Researcher: The target is a HIT domain-containing protein from Myxococcia. Its site consists of an exposed strand edge with helices alongside.

Target sequence: MARLWAPWRSKYIQSVPDEAEQRRADACIFCDYPREPADKHAQRYLLSVGEHALVILNRYPYNPGHLMVVPRAHVATPSELGEPSFRVLAECLRRVSWAMQQVLSPDGLNVGMNIGRAGGAGIADHCHYHVVPRWSGDTNFMPVVGETRVMSVSLEECYAQLLPAVGELVPAVEAEQRSAGGQP

Starting minibinder: MKKRKKNKFAYVEIHFYKDGEEIIEKFGFFNDDGKLDEDKINEMVKAIKKYKKKGYVPMIWLFFPPDDEDPEEIIERFPELVKEIQKRLKR

Modeller: All structures and substitution effects here are computed, not measured. The binder's third strand pairs with target residues Leu109 to Ile115, and its second helix lies against target Phe86, Leu93 and Arg94.

Researcher: Does Gly20Tyr + Lys52Leu + Pro71Val + Lys83Leu leave binding unchanged?

Modeller: No, predicted binding goes up, making this candidate the incumbent. Binder Leu83 rests against target Ser79 and Phe86 as lysine did, and a nonpolar side chain plausibly suits that aromatic neighbour better. Binder positions 20 and 52 still lack steady contacts, and 71 still grazes target Gln101.

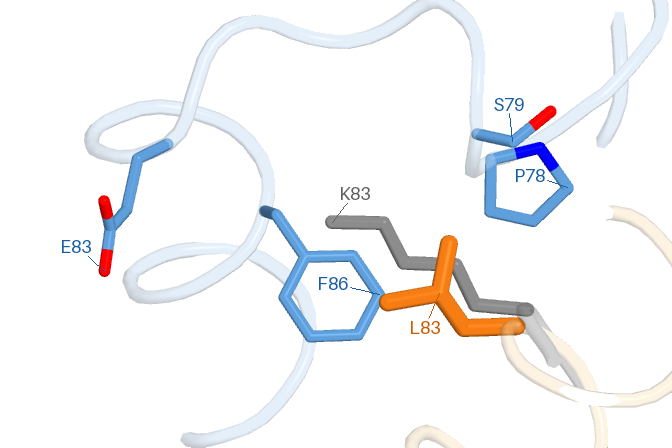
Lys83Leu beside target Ser79 and Phe86, with the old side chain gray, the new one orange and target residues blue. The close-ups each come from a single predicted structure, whose polar contacts are dashed; the description keeps to bonds found in a majority of the models.

Researcher: With Met59Thr + Glu76Asp + Val82Ile + Ile85Phe, would the complex be more or less stable?

Modeller: Less stable, by prediction. Binder Thr59 adds a hydrogen bond to target Asn114, Asp76 a salt bridge to target Arg94, and Ile82 closer packing, while Phe85 loses a faint touch on target Ile115. These mostly favorable changes don't explain the decline.

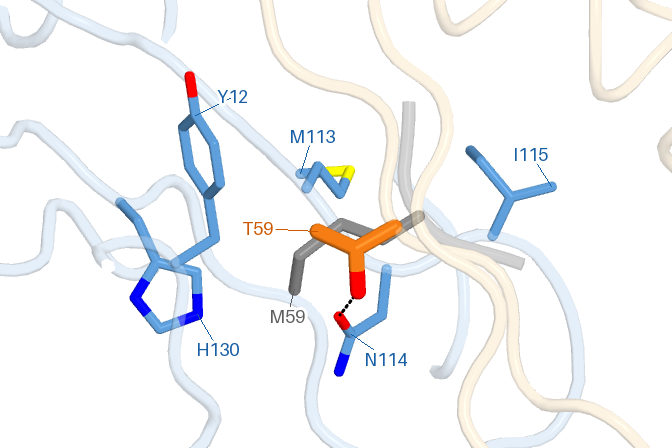
Met59Thr near target Met113 and Asn114.

Researcher: Glu21Gln + Glu22Arg + Ile60Arg + Phe78Tyr: keep or toss?

Modeller: Toss; predicted binding worsens greatly, and the binder cannot be placed reliably. Binder Ile60 lay against target Ile115, and Phe78 against target Val111 and Tyr129. Charge or a hydroxyl may be unwelcome there, and binder Arg22 could repel target Arg9.

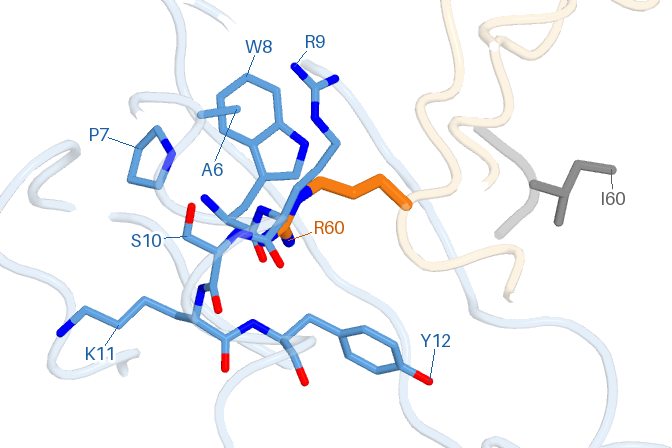
Ile60Arg overlaid on the earlier pose, with target Ala6 through Tyr12.

Researcher: Would one expect Met59Lys + Ile60Leu + Val82Leu + Lys87Gln to bind less well than the incumbent?

Modeller: Yes, far weaker binding is expected, with no trustworthy arrangement. Binder Met59 and Ile60 sat along target Met113 to Ile115. Adding charge and changing branching might disturb that strand pairing, though no substitution is isolated.

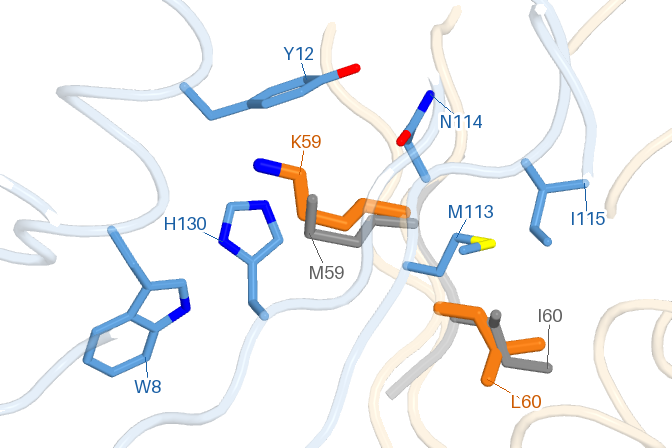
Met59Lys + Ile60Leu overlaid on the earlier pose, near target Met113, Asn114 and Ile115.

Researcher: Is binding unchanged by Pro58Ala + Gln86Thr?

Modeller: No, modelled binding rises, and both carry forward. Binder Ala58 keeps proline's backbone hydrogen bond to target Ile115 but loses the packing. Binder Thr86 retains target Thr77 while leaving Pro78 and Ile115. Lost contacts don't explain a gain; perhaps alanine fits a strand better than proline.

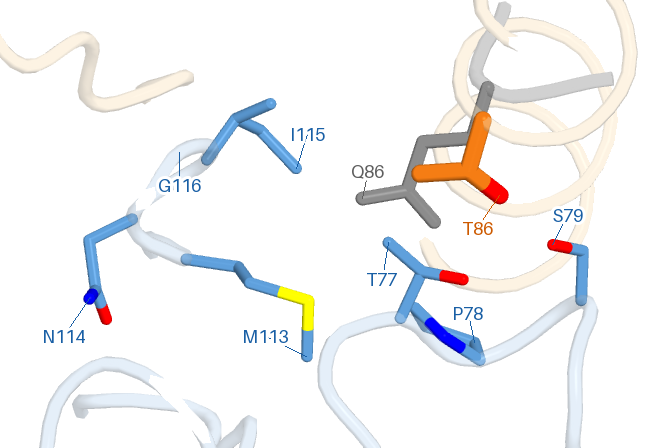
Gln86Thr near target Thr77, Pro78 and Ile115.

Researcher: If His15Ile + Val57Ser went in, would the complex gain or lose stability?

Modeller: It is predicted to gain, giving a new incumbent. Binder Ser57 replaces valine's packing on target Ala118 with a hydrogen bond to its backbone, and binder Ile15 newly reaches target Arg9. Binder Ile48 gains contact with target Ile115, as do Leu52 and Ala58 with target Gly116, suggesting this end seats more closely.

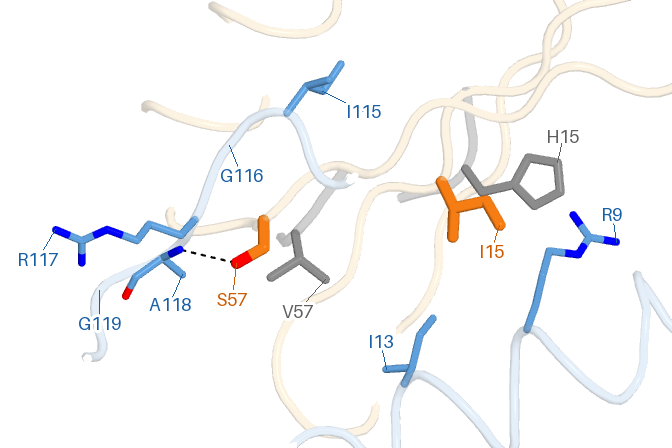
Val57Ser + His15Ile with target Ala118 and Arg9.

Researcher: Keep or toss Glu13Arg + Met59Ile + Glu72Lys + Leu83Phe?

Modeller: Toss; computed binding falls sharply, leaving the docking uncertain. Binder Glu13 and Glu72 formed salt bridges with target Arg9 and Arg94, so reversing their charges probably brings repulsion. Reshaping the side chains against target Asn114 and Phe86 may contribute.

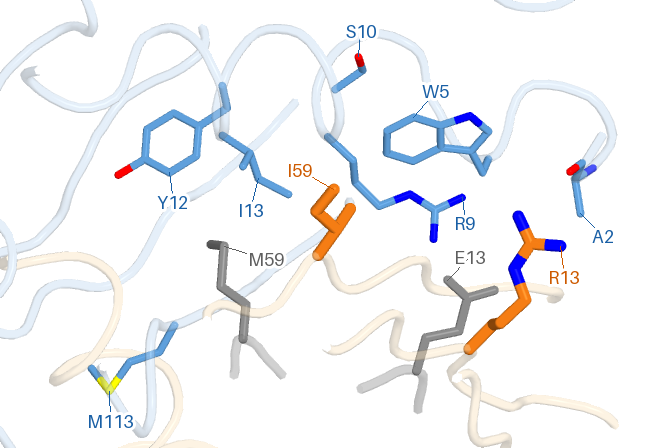
Met59Ile + Glu13Arg overlaid on the earlier pose, near target Arg9, Tyr12 and Ile13.

Researcher: Should Leu62Phe + Leu83Asn bind less well than the incumbent?

Modeller: Yes, weaker binding is anticipated. Binder Phe62 preserves the backbone bond to target Val111, and Asn83 adds a hydrogen bond to target Ser79's backbone. Despite further contacts gained elsewhere, an amide beside target Phe86 or extra bulk in the strand may be costly.

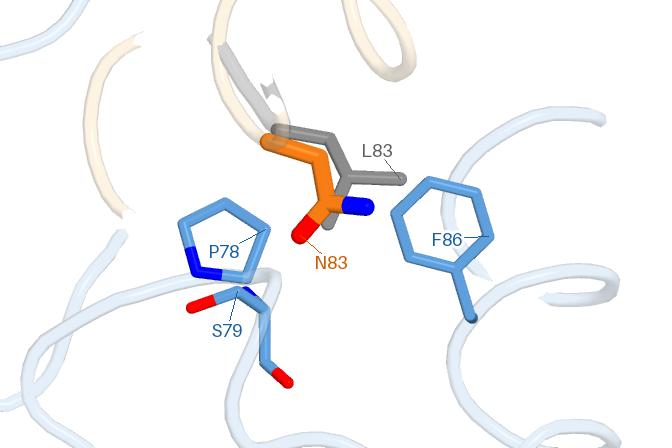
Leu83Asn beside target Ser79 and Phe86.

Researcher: Does Leu52Ile + Glu76Gln leave binding unchanged?

Modeller: Yes, about unchanged in the prediction, so the incumbent stays. Binder Ile52 touches target Arg117 as well as Gly116. Binder Gln76 still leans on target Arg94 without the salt bridge, which seems dispensable or compensated.

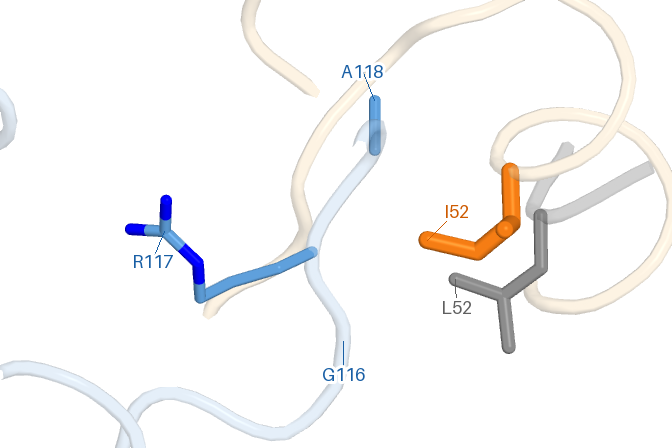
Leu52Ile beside target Gly116 and Arg117.

Researcher: Would Tyr17Ser + Ile75Leu make the complex more or less stable?

Modeller: About equally stable, as modelled, and neither is adopted. Binder Ser17 loses tyrosine's contact with target Ile13. Binder position 75 shifts from target Leu93 and Val111 to Arg94 and Ser97, suggesting some latitude in nonpolar shape.

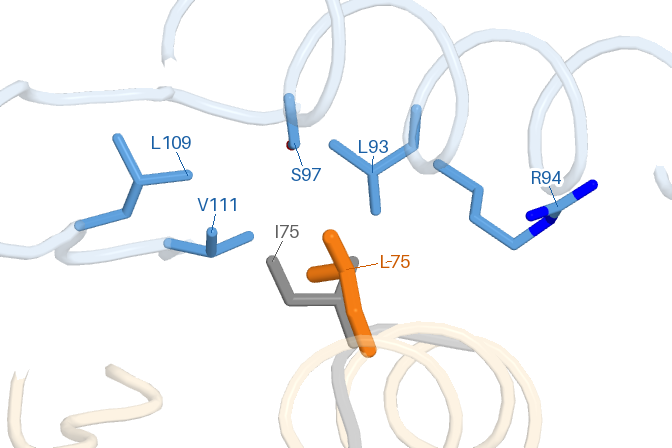
Ile75Leu among target Leu93, Arg94, Ser97 and Val111.

Researcher: Glu22Asp + Ile48Ala + Pro79Gly + Lys87Met: worth keeping?

Modeller: Toss it; predicted binding is far worse. Binder Ala48 no longer reaches target Ile115, and Gly79 gives up most of proline's packing around target Phe86 and Tyr129. Binder Asp22 loses faint contacts, while Met87 settles against target Ser79. Lost nonpolar packing and a helix loosened by glycine are plausible causes.

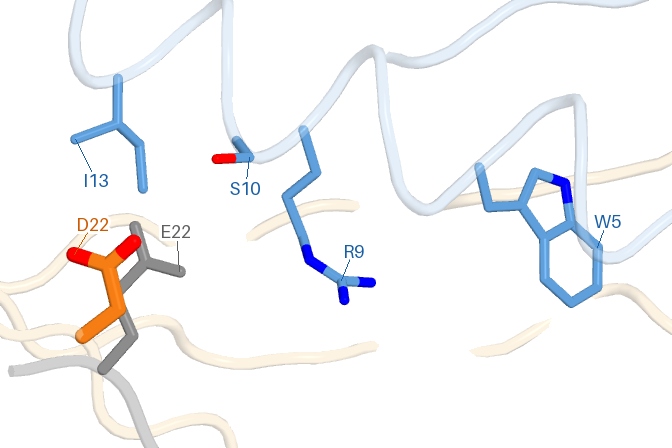
Glu22Asp near target Arg9, Ser10 and Ile13.

Researcher: Would one anticipate weaker binding from Met59Asn + Trp61Ser?

Modeller: No, comparable binding is expected, and the incumbent stands. Binder Ser61 abandons most of tryptophan's broad contact, including target His130 and Val132, while Asn59 trades packing for a hydrogen bond to target Asn114. Either the large ring matters less than it appears, or gains offset its loss.

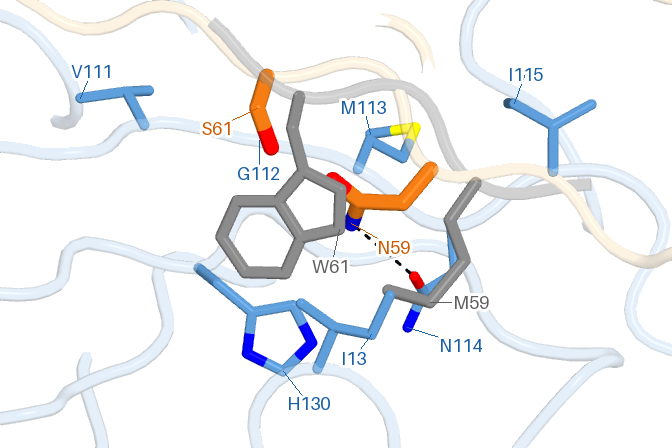
Trp61Ser + Met59Asn near target Val111, Asn114 and His130.

Researcher: Does binding stay the same with Tyr17Lys + Glu22Lys + Glu72Leu + Phe78Lys?

Modeller: No, predicted binding drops steeply, and no dependable complex emerges. Binder Lys78 puts charge where phenylalanine met target Val111 and Tyr129, and Leu72 cannot form the salt bridge to target Arg94. Either could hurt, as could the other lysines.

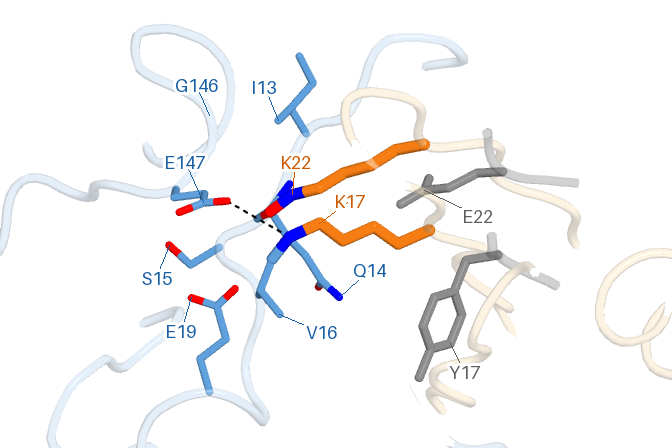
Glu22Lys + Tyr17Lys with target Ile13, Gln14 and Glu19.

Researcher: With Ser57Leu + Ile60Phe, is the complex more or less stable?

Modeller: Less stable, by prediction. Binder Leu57 forfeits serine's hydrogen bond to target Ala118, and nearby contacts with target Gly116 disappear. Binder Phe60 keeps its backbone bond to target Met113 but stops packing against it. Both replacements may be too bulky.

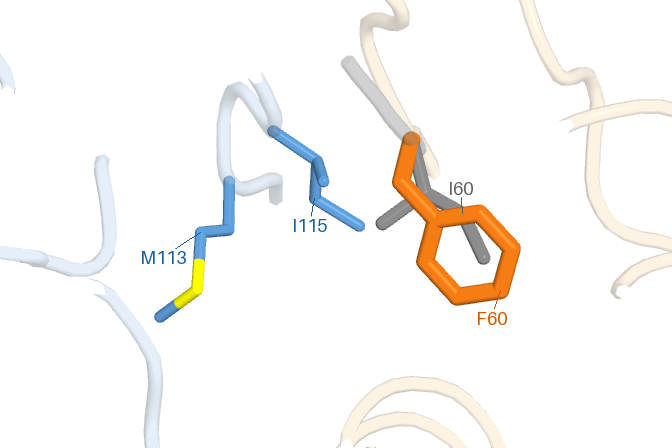
Ile60Phe beside target Met113 and Ile115.

Researcher: Glu72Ser + Pro79Ser: keep or toss?

Modeller: Keep; computed binding improves, and this becomes the incumbent. Binder Ser72 swaps the salt bridge with target Arg94 for a hydrogen bond, while binder Ser79 only skims the patch around target Phe86 that proline covered. The contacts don't explain the gain, though serine might suit the helix better than proline or glycine.

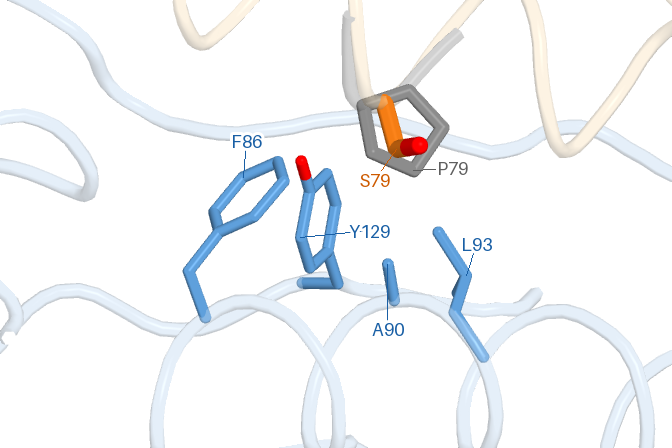
Pro79Ser near target Phe86, Ala90, Leu93 and Tyr129.

Researcher: Would Met59Gln + Phe63His + Pro65Ser + Asp67Lys be expected to bind less well?

Modeller: No, better binding is expected, and these carry forward. Binder Gln59 and His63 add hydrogen bonds to target Asn114 and Asn110, where their predecessors only packed. Binder positions 65 and 67, previously almost disengaged, now meet target Asp107: Ser65 hydrogen-bonds to its backbone and Lys67 forms a salt bridge. This polar matching may together outweigh a lost salt bridge to target Glu80.

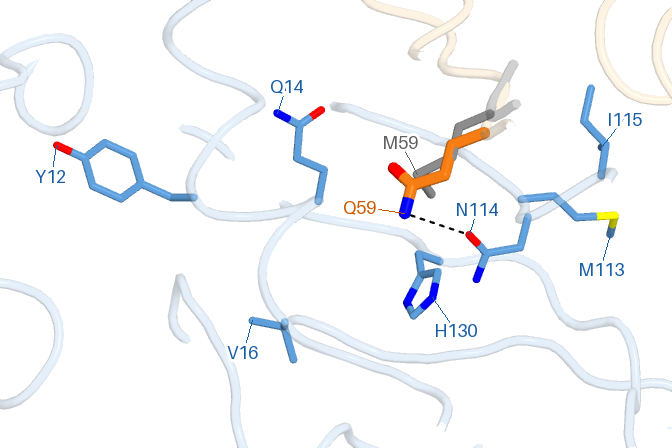
Met59Gln near target Tyr12, Met113 and Asn114.

Researcher: Which design is best overall?

Modeller: That last candidate, predicted to bind far better than the start: MKKRKKNKFAYVEIIFYKDYEEIIEKFGFFNDDGKLDEDKINEMVKAIKKYLKKGYSAQIWLHFSPKDEDVSEIIERFSELVLEITKRLKR

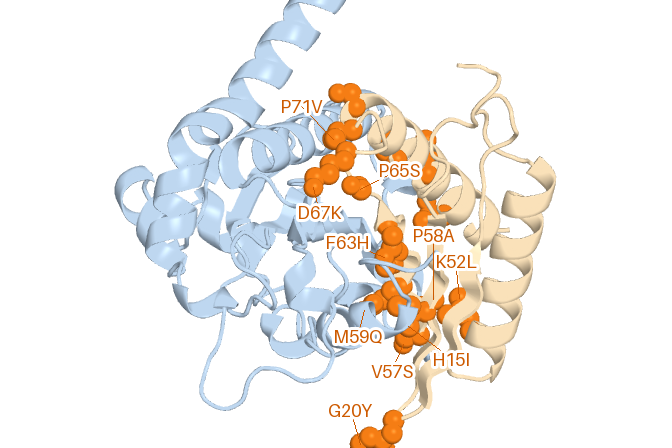
The final complex, with the target pale blue, the binder pale orange and side chains that differ from the start as orange spheres.

Researcher: What does this target want from a binder?

Modeller: The predictions favor a strand, binder positions 58 to 64, paired by its backbone with target Leu109 to Gly116. They favor nonpolar side chains around it: binder Ile48 and Ile60 against target Ile115, Phe78 against target Val111 and Tyr129, and Leu83 against target Phe86.

Polar partners are favored where the target offers them: binder Ser57 for target Ala118's backbone, Gln59 and His63 for the target's asparagines, Ser65 and Lys67 for target Asp107, and Ser72 for target Arg94. Alanine at binder 58 and serine at 79 both feature in improved candidates.

The predictions argue against replacing binder Ile60 or Phe78, putting glycine in the contact helix, or facing target Arg9 and Arg94 with positive charge. Since substitutions always come in groups here, each single-position preference remains an inference.